The site on this target poses a mixed chemical problem. Its helices put small, greasy side chains and exposed backbone right beside lysine, arginine and glutamate, so a binder has to cover nonpolar surface while accommodating charges of both signs. The target is a DUF1127 domain-containing protein from Kaistia soli DSM 19436, possibly just one domain of it, and the binder is a 120-residue nanobody.

Target sequence: MRQADYSDPFAGIKALPRLPKLTPISNARMGGAAGLVKFMARTMIEQRSLKGDCTETDLRMAGFTRAEIDTHGMEARQVAMRAVREAA

Starting nanobody: EVQLVESGGGLVQAGGSLRLSCAASGFTISTYFLYWYRQAPGKEREWVAAITLGGTTSYADSVKGRFTISRDNSKNTVYLQMNSLKPEDTAVYYCNVERLLRTGSFETYWGQGTQVTVSS

Computed backbone of the complex, before any changes:
Amino acid sequence: MRQADYSDPFAGIKALPRLPKLTPISNARMGGAAGLVKFMARTMIEQRSLKGDCTETDLRMAGFTRAEIDTHGMEARQVAMRAVREAA
Amino acid sequence: EVQLVESGGGLVQAGGSLRLSCAASGFTISTYFLYWYRQAPGKEREWVAAITLGGTTSYADSVKGRFTISRDNSKNTVYLQMNSLKPEDTAVYYCNVERLLRTGSFETYWGQGTQVTVSS
Repeated sequence: MRQADYSDPFAGIKALPRLPKLTPISNARMGGAAGLVKFMARTMIEQRSLKGDCTETDLRMAGFTRAEIDTHGMEARQVAMRAVREAA
Repeated sequence: EVQLVESGGGLVQAGGSLRLSCAASGFTISTYFLYWYRQAPGKEREWVAAITLGGTTSYADSVKGRFTISRDNSKNTVYLQMNSLKPEDTAVYYCNVERLLRTGSFETYWGQGTQVTVSS
């Protein structure tokens, strides 16, 4: 969208790293394990904001596989919980 | 004032090693995802490595097995150990940090970059 001027070392080339036009889950997988943790945690926050909780079904509907949830879900939950608590 | 300051870049022969550091001030890195990116002349910026708050790491395929990201929360610093360097690793390397906010948005900061040049 509209780019802030000169606050970013990438101004004048591109404002942010250019990612392929992929679904959010494809973006998560492009970042490997850390990417999966990051976007899974964001999904948990989004679902909590929308309906008060986030279930395994919600993560599956967002496109995460059972294996990805089993491997990364606990860490993602801890990241999400930390983010929610920090303003309190 | 928030700052990220990279150091450790330079000229090195192919097969050599360098260790990059990125020191943070004005905030503590403990709640941030930490990243290294790089940009070679005439190319798009590319992701190199990431480490989560909990220590989970991931790497781009082009550097896997040769580069290691680490964090030291007590020194408020993120590192990139680069081994078996190749001329194609020549680039400006940037550290980047992101914190997930309670809104689902990310708070993001970038360093100024450090040049790495690998000669054959």

Every structure here is a model, and every verdict on binding is a prediction drawn from it, with nothing measured. Nanobody residues are numbered sequentially along the chain, without an antibody numbering scheme. Each design is made from and compared with the parent, meaning the best design so far.

## Design 1: F33D and T103E

Together, F33D and T103E are expected to reduce affinity sharply. In the parent, the binder's Phe33 in CDR1 lies against target Val37, Lys38 and Val79, while Thr103 in CDR3 only grazes target Ile45. The variant has no reliable docked model, so its contacts are unknown. Replacing a ring with a carboxylate between two valines is plausibly costly even with a lysine nearby, but the Glu103 substitution could contribute too.

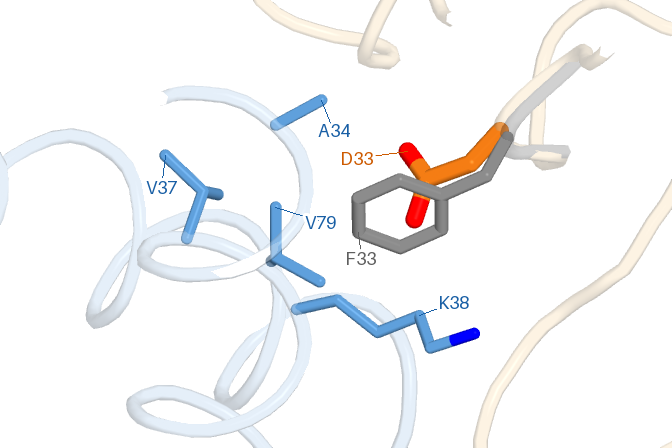
F33D, with the variant laid onto the parent's pose, beside target Val37, Lys38 and Val79; in close-ups the old side chain is gray, the new one orange and the target's residues blue. In every panel, a dashed line is a polar contact in that particular model; the discussion ignores those that don't recur across predictions.

## Design 2: F33L and R99K

The pairing of F33L with R99K is predicted to bind far worse. Both look conservative: leucine keeps position 33 hydrophobic, and lysine keeps the charge with which the binder's Arg99, in CDR3, forms a salt bridge to target Glu86. Yet the complex no longer models convincingly. Leucine lacks the broad face of a ring and lysine is shorter than arginine, and this design alone cannot say which matters.

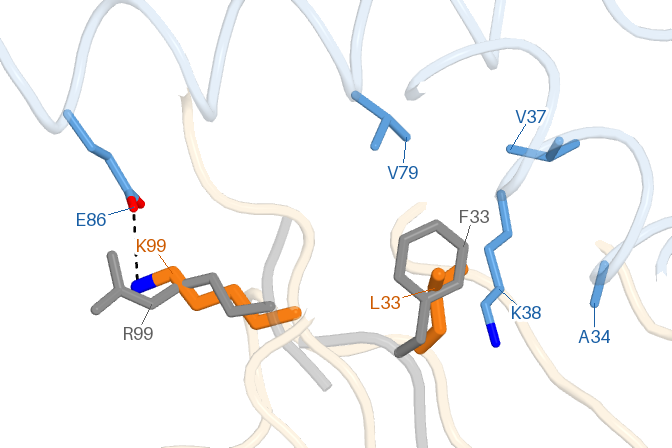
F33L and R99K, shown with target Val37, Lys38, Val79 and Glu86.

## Design 3: T52F and E98W

Introducing T52F and E98W is expected to hurt binding badly. The parent's Thr52, in CDR2, sits against target Ala34 and Val37 and hydrogen bonds to Glu75, and its Glu98, in CDR3, pairs with target Lys38. The aromatic replacements can reproduce neither that hydrogen bond nor the salt bridge, and both need more room. No trustworthy pose emerges to separate lost polar contacts from crowding.

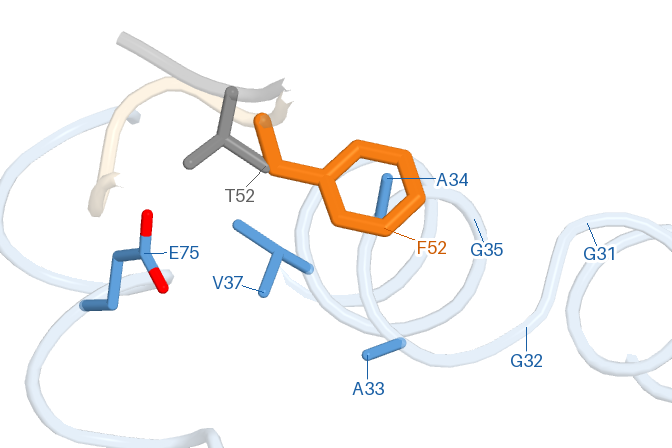
T52F, with the variant laid onto the parent's pose, near target Ala34, Val37 and Glu75.

## Design 4: L100H

On its own, L100H brings a large predicted loss of affinity. The binder's Leu100 reaches from CDR3 in among target Ala41, Arg42, Ile45 and Ala83. With histidine there, the nanobody cannot be placed with confidence. The likely explanation is that this largely nonpolar hollow suits a branched aliphatic side chain better than a flat, polar ring.

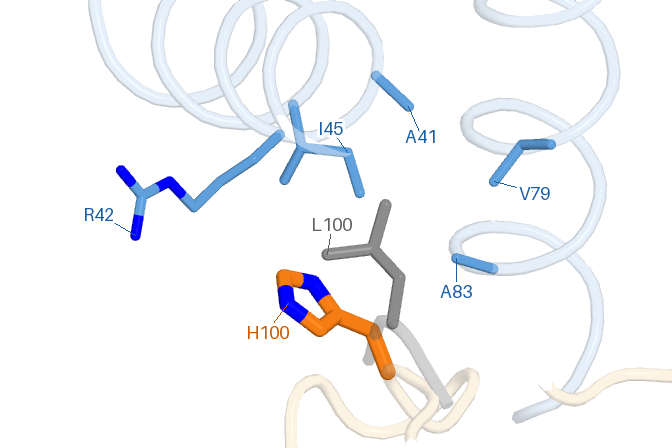
L100H, with the variant laid onto the parent's pose, among target Ala41, Arg42, Ile45 and Ala83.

## Design 5: S58Q and L100F

A nanobody carrying S58Q and L100F is predicted to bind much worse. Its parent's Ser58, in CDR2, hydrogen bonds to the backbone of target Gly31 and Ala34 and rests on Gly32 and Ala33. Such a close approach to the main chain probably leaves little space for glutamine, while phenylalanine may fit the Leu100 hollow poorly despite being hydrophobic. The pose is uncertain, and either substitution could be responsible.

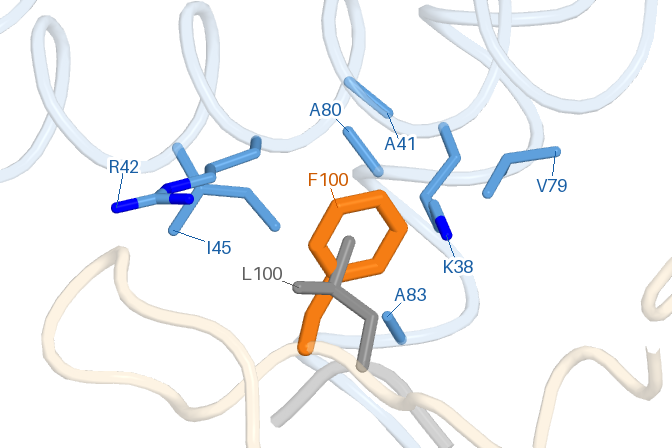
L100F, surrounded by target Ala41, Arg42, Ile45, Val79 and Ala83.

## Design 6: L53F and R99N

Predicted affinity falls steeply with L53F and R99N. The binder's Leu53, in CDR2, only brushes target Val79 and Arg82, so there is little contact to lose, though a ring could get in the way. Asparagine at 99 is short and neutral and cannot keep the salt bridge to target Glu86. Without a dependable model of the complex, both remain suspects.

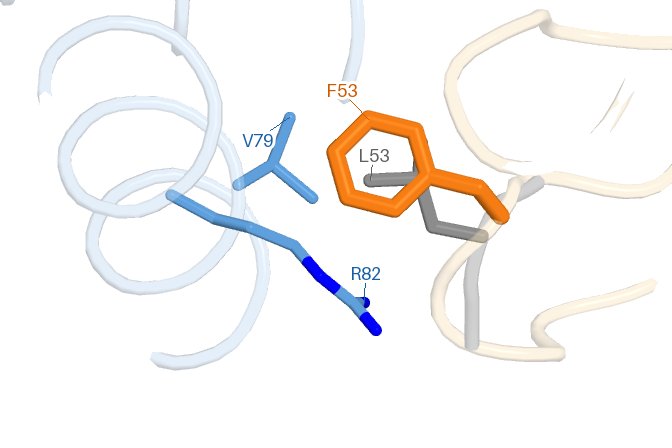
L53F, next to target Val79 and Arg82.

## Design 7: T56E and S58D

The acidic pair T56E and S58D is expected to reduce affinity greatly. In the parent, Thr56 hydrogen bonds to target Glu75, and Ser58 to the target backbone. A glutamate at 56 would face a like charge, and an aspartate at 58 cannot donate a hydrogen bond as a hydroxyl does. These are inferences from the parent, since the variant does not settle into a credible pose.

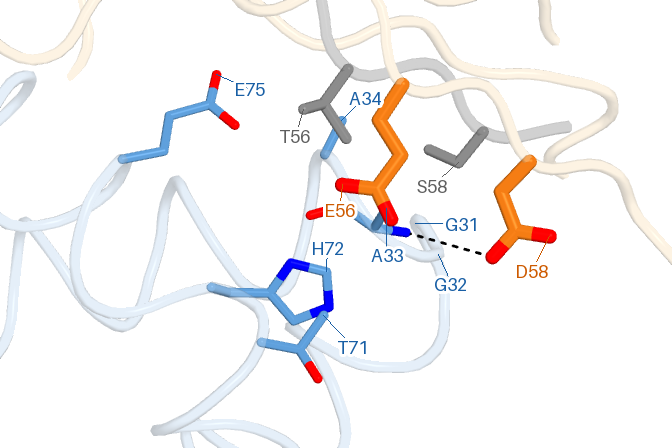
S58D and T56E, near target Gly31 through Ala34 and Glu75.

## Design 8: F33A and T52Y

Combining F33A with T52Y is predicted to weaken binding severely. The parent's Phe33 and Thr52 both touch target Val37, so one might imagine a ring at 52 filling the space vacated at 33. Nothing suggests that it does, as the docking is unreliable. Alanine gives up most of the packing surface, and tyrosine holds its hydroxyl much farther out than the threonine that meets target Glu75.

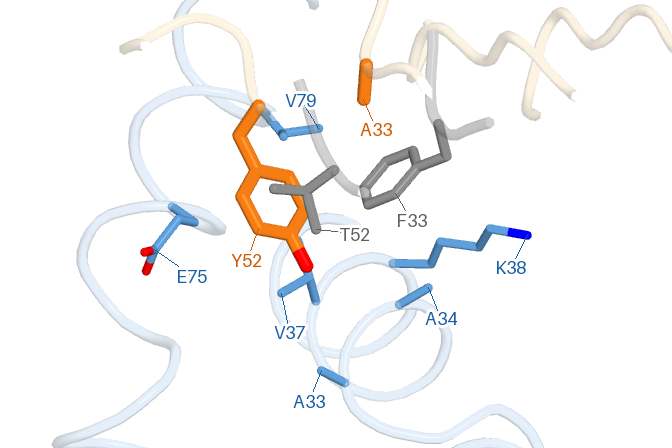
T52Y and F33A, shown with target Ala34, Val37, Lys38, Glu75 and Val79.

## Design 9: L53P and S105R

With L53P and S105R, the nanobody is predicted to bind better. Pro53 lightly touches target Val79 and loses leucine's marginal contact with Arg82. Position 105, in CDR3, has no consistent target contact as either serine or arginine. Elsewhere, the binder's Leu100 gains packing against Val79.

These contacts do not really explain the gain. Proline may steady the CDR2 turn, but neither substitution is tested alone. Both carry forward in the new parent.

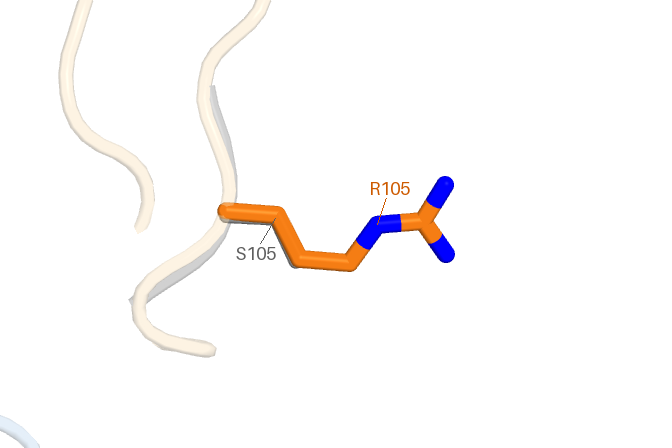
S105R, with no target residue close enough to be drawn.

## Design 10: S58Y and G104R

Adding S58Y and G104R is expected to hurt binding a great deal. Tyrosine puts a large ring where the binder's Ser58 nestles against the target backbone. Gly104, in CDR3, just skims target Arg42 and Ile45, so an arginine there could bring both bulk and charge repulsion. No convincing complex is obtained, leaving the two effects entangled.

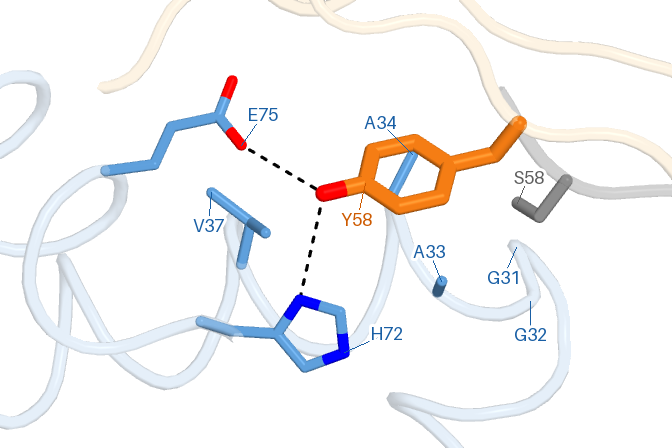
S58Y, beside target Gly31 through Ala34, His72 and Glu75.

## Design 11: F33Y and S58Q

The predicted effect of F33Y with S58Q is a major loss of affinity. Tyrosine preserves the binder's ring but adds a hydroxyl near target Val37 and Val79, and glutamine again lengthens the side chain facing the Gly31 to Ala34 backbone. The binding mode cannot be resolved. Because S58Q also appears in design 5, this is weak evidence against tyrosine itself.

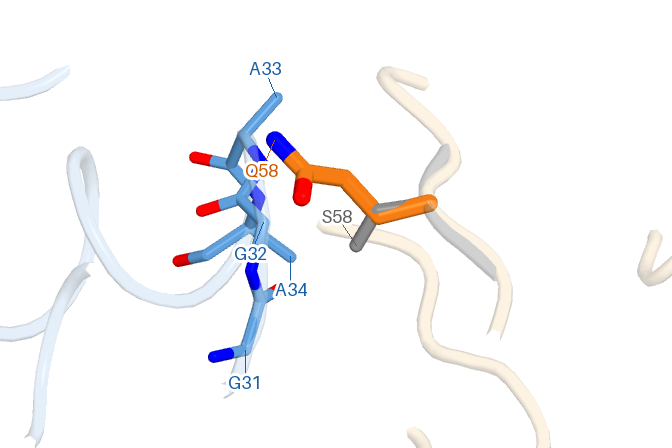
S58Q, with the variant laid onto the parent's pose, against target Gly31, Gly32, Ala33 and Ala34.

## Design 12: T31L and L100F

T31L plus L100F is predicted to bind far worse. The binder's Leu31, in CDR1, rests on target Arg82 just as threonine does. Phe100 keeps contact with target Ala41, Arg42, Ile45 and Val79, but loses Ala83 and picks up Lys38, and the whole pose shifts. That suggests a ring is accommodated only by moving the nanobody, consistent with the histidine result, although Leu31 cannot be cleared.

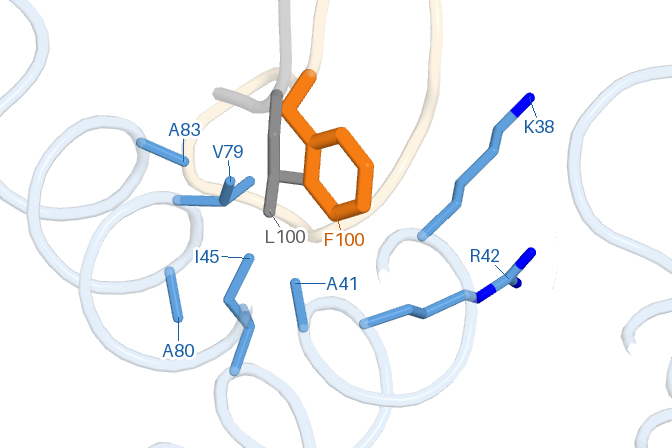
L100F, among target Lys38, Ala41, Arg42, Ile45, Val79 and Ala83.

## Design 13: S58W

The single substitution S58W is expected to reduce affinity drastically. Tryptophan lies against target Ala33, Ala34 and His72, and the binder's Phe106 gains contact with target Phe39. However, serine's hydrogen bonds to the Gly31 and Ala34 backbone are gone. New packing apparently does not make up for a small hydroxyl in the right place, which fits the earlier designs that enlarge this residue.

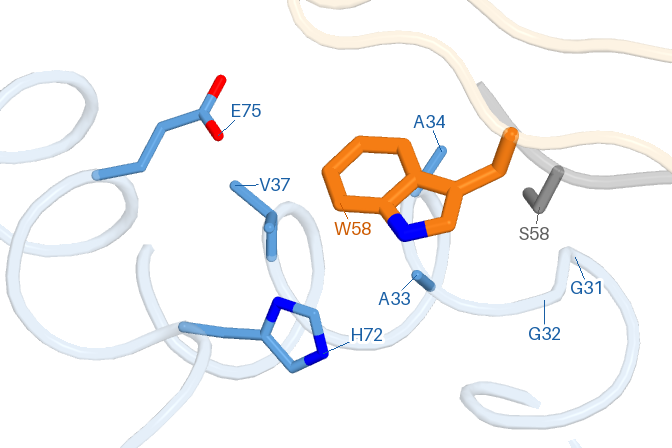
S58W, near target Gly31 through Ala34 and His72.

## Design 14: F33I

By itself, F33I is predicted to make binding much worse. Isoleucine is thoroughly hydrophobic, yet when it replaces the binder's ring over target Val37, Lys38 and Val79, no well-defined pose remains. This patch seems to need phenylalanine's particular size and flat shape, a reading compatible with the aspartate, leucine, alanine and tyrosine designs.

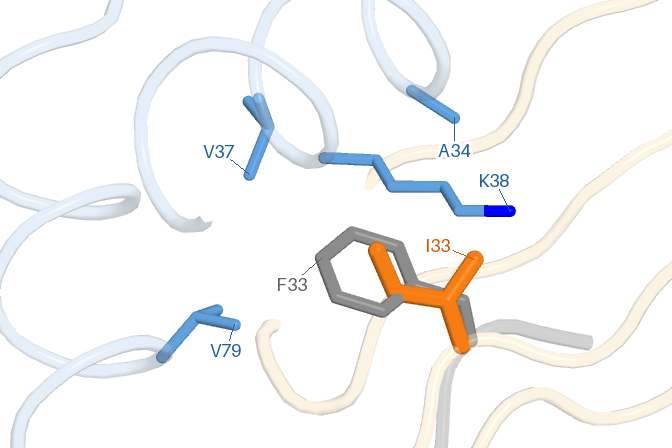
F33I, beside target Ala34, Val37, Lys38 and Val79.

## Design 15: F106D

F106D is expected to enhance affinity. In the parent, Phe106 in CDR3 leans on target Lys38 and Arg42, and the aspartate forms salt bridges with those same residues. The binder's Gly104 also gains a backbone hydrogen bond to Arg42, while Leu100 trades its contacts with Val79 and Ala83 for one with Lys38.

This substitution stands alone, so it earns the credit. The charged ends of these target side chains are presumably better served by a carboxylate than by a ring. Asp106 joins the parent.

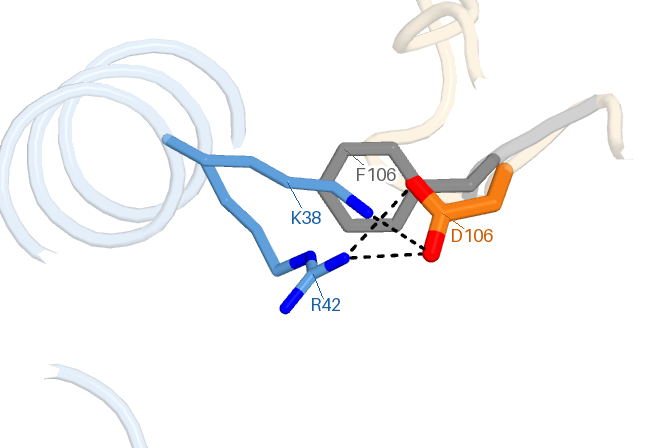
F106D, facing target Lys38 and Arg42.

## Design 16: R102Y and T103S

The combination of R102Y and T103S is expected to help binding. In this parent, Arg102 makes only glancing contact with target Ile45, Ala83 and Val84, whereas Tyr102 lies against Ser49, Val84 and Ala87. Ser103 gives up threonine's faint contact with Ile45.

The rest of CDR3 adjusts. The binder's Leu100 gains a backbone hydrogen bond to target Arg82, and Arg99 now rests against Arg82 despite their like charges. Meanwhile, Gly104 loses its hydrogen bond to target Arg42, and Asp106 its salt bridge to Lys38. A ring covering small, uncharged residues is an appealing explanation for the net gain, but Ser103 may share in it. Both substitutions are kept.

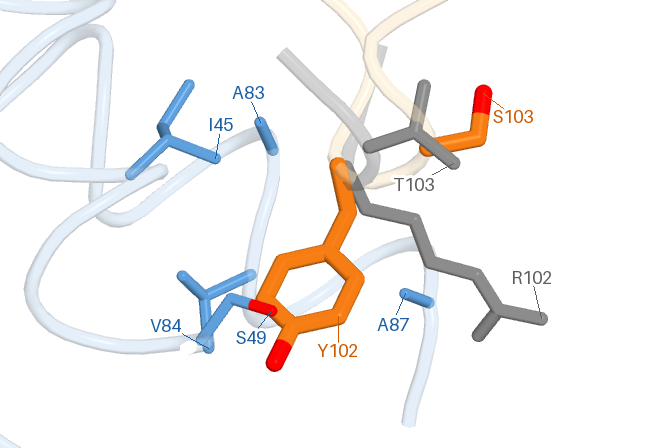
R102Y and T103S, shown with target Ile45, Ser49, Val84 and Ala87.

## Design 17: T56I and S58T

With T56I and S58T, the design is predicted to bind worse, though the drop is not drastic. Ile56 cannot make threonine's hydrogen bond to target Glu75 and has only fleeting contact with it and Ala33. Thr58 still hydrogen bonds to the target backbone, but at Ala33 and Ala34 instead of Gly31 and Ala34. The binder's Thr52 gains some packing on Glu75. The missing hydroxyl at 56 is a likely cost, although the altered fit at 58 may matter too.

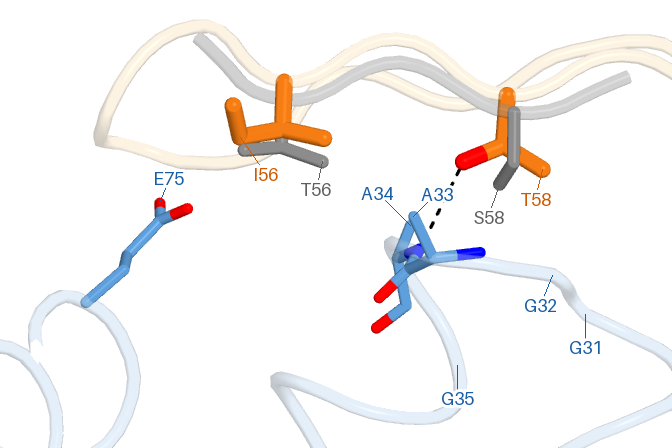
S58T and T56I, near target Gly31 through Ala34 and Glu75.

## Design 18: R99K

R99K leaves predicted affinity essentially unchanged. The binder's Lys99 keeps the salt bridge with target Glu86 and lies against Arg82 just as arginine does, so either cation seems to serve. That points toward F33L as the trouble in design 2, albeit on a different parent. Arg99 stays.

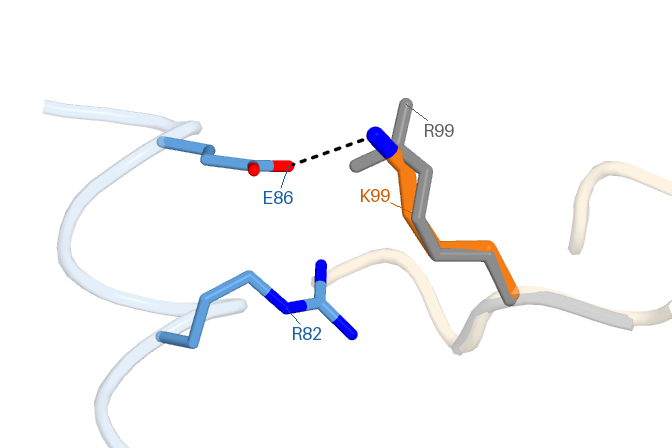
R99K, beside target Arg82 and Glu86.

## What the predictions favor

The best overall is design 16, carrying L53P, R102Y, T103S, S105R and F106D. It has a confidently modelled interface and is predicted to bind far better than the starting nanobody.

Final nanobody: EVQLVESGGGLVQAGGSLRLSCAASGFTISTYFLYWYRQAPGKEREWVAAITPGGTTSYADSVKGRFTISRDNSKNTVYLQMNSLKPEDTAVYYCNVERLLYSGRDETYWGQGTQVTVSS

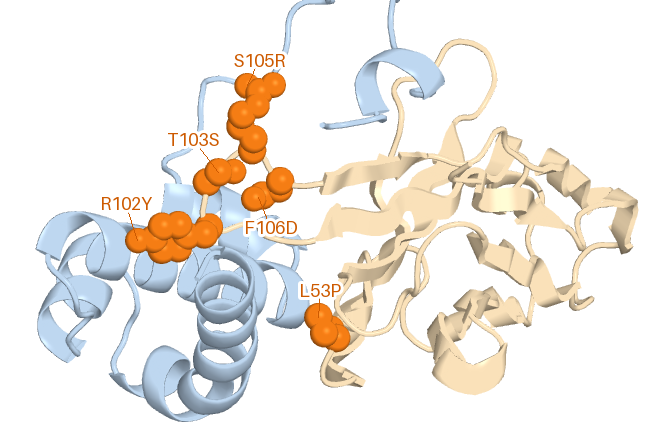
The whole final complex, with the target in pale blue, the binder in pale orange and the side chains that differ from the start as orange spheres.

The predictions favor preserving three closely fitted binder residues: Phe33 over target Val37, Lys38 and Val79, Leu100 in the hollow around Ala41 and Ile45, and Ser58 against the Gly31 to Ala34 backbone. Each has a single substitution behind it that causes a large predicted loss. Small hydroxyl side chains at 52 and 56 appear to suit target Glu75, though that evidence comes from paired changes. Framework residues Trp47, Tyr94 and Trp110 also touch the target but are untested.

In CDR3, the models favor complementary charges: Glu98 for target Lys38, Asp106 for Arg42, and arginine or lysine at 99 for Glu86. Tyrosine at 102 appears to suit the surface around target Val84 and Ala87. It arrives with Ser103, as Pro53 does with Arg105, so those gains belong to the pairs.

The changes to avoid, on these predictions, are losing the ring at 33, putting a ring at 52 or 100, enlarging residue 58, and replacing the hydroxyl at 56 with an acidic or purely hydrophobic group.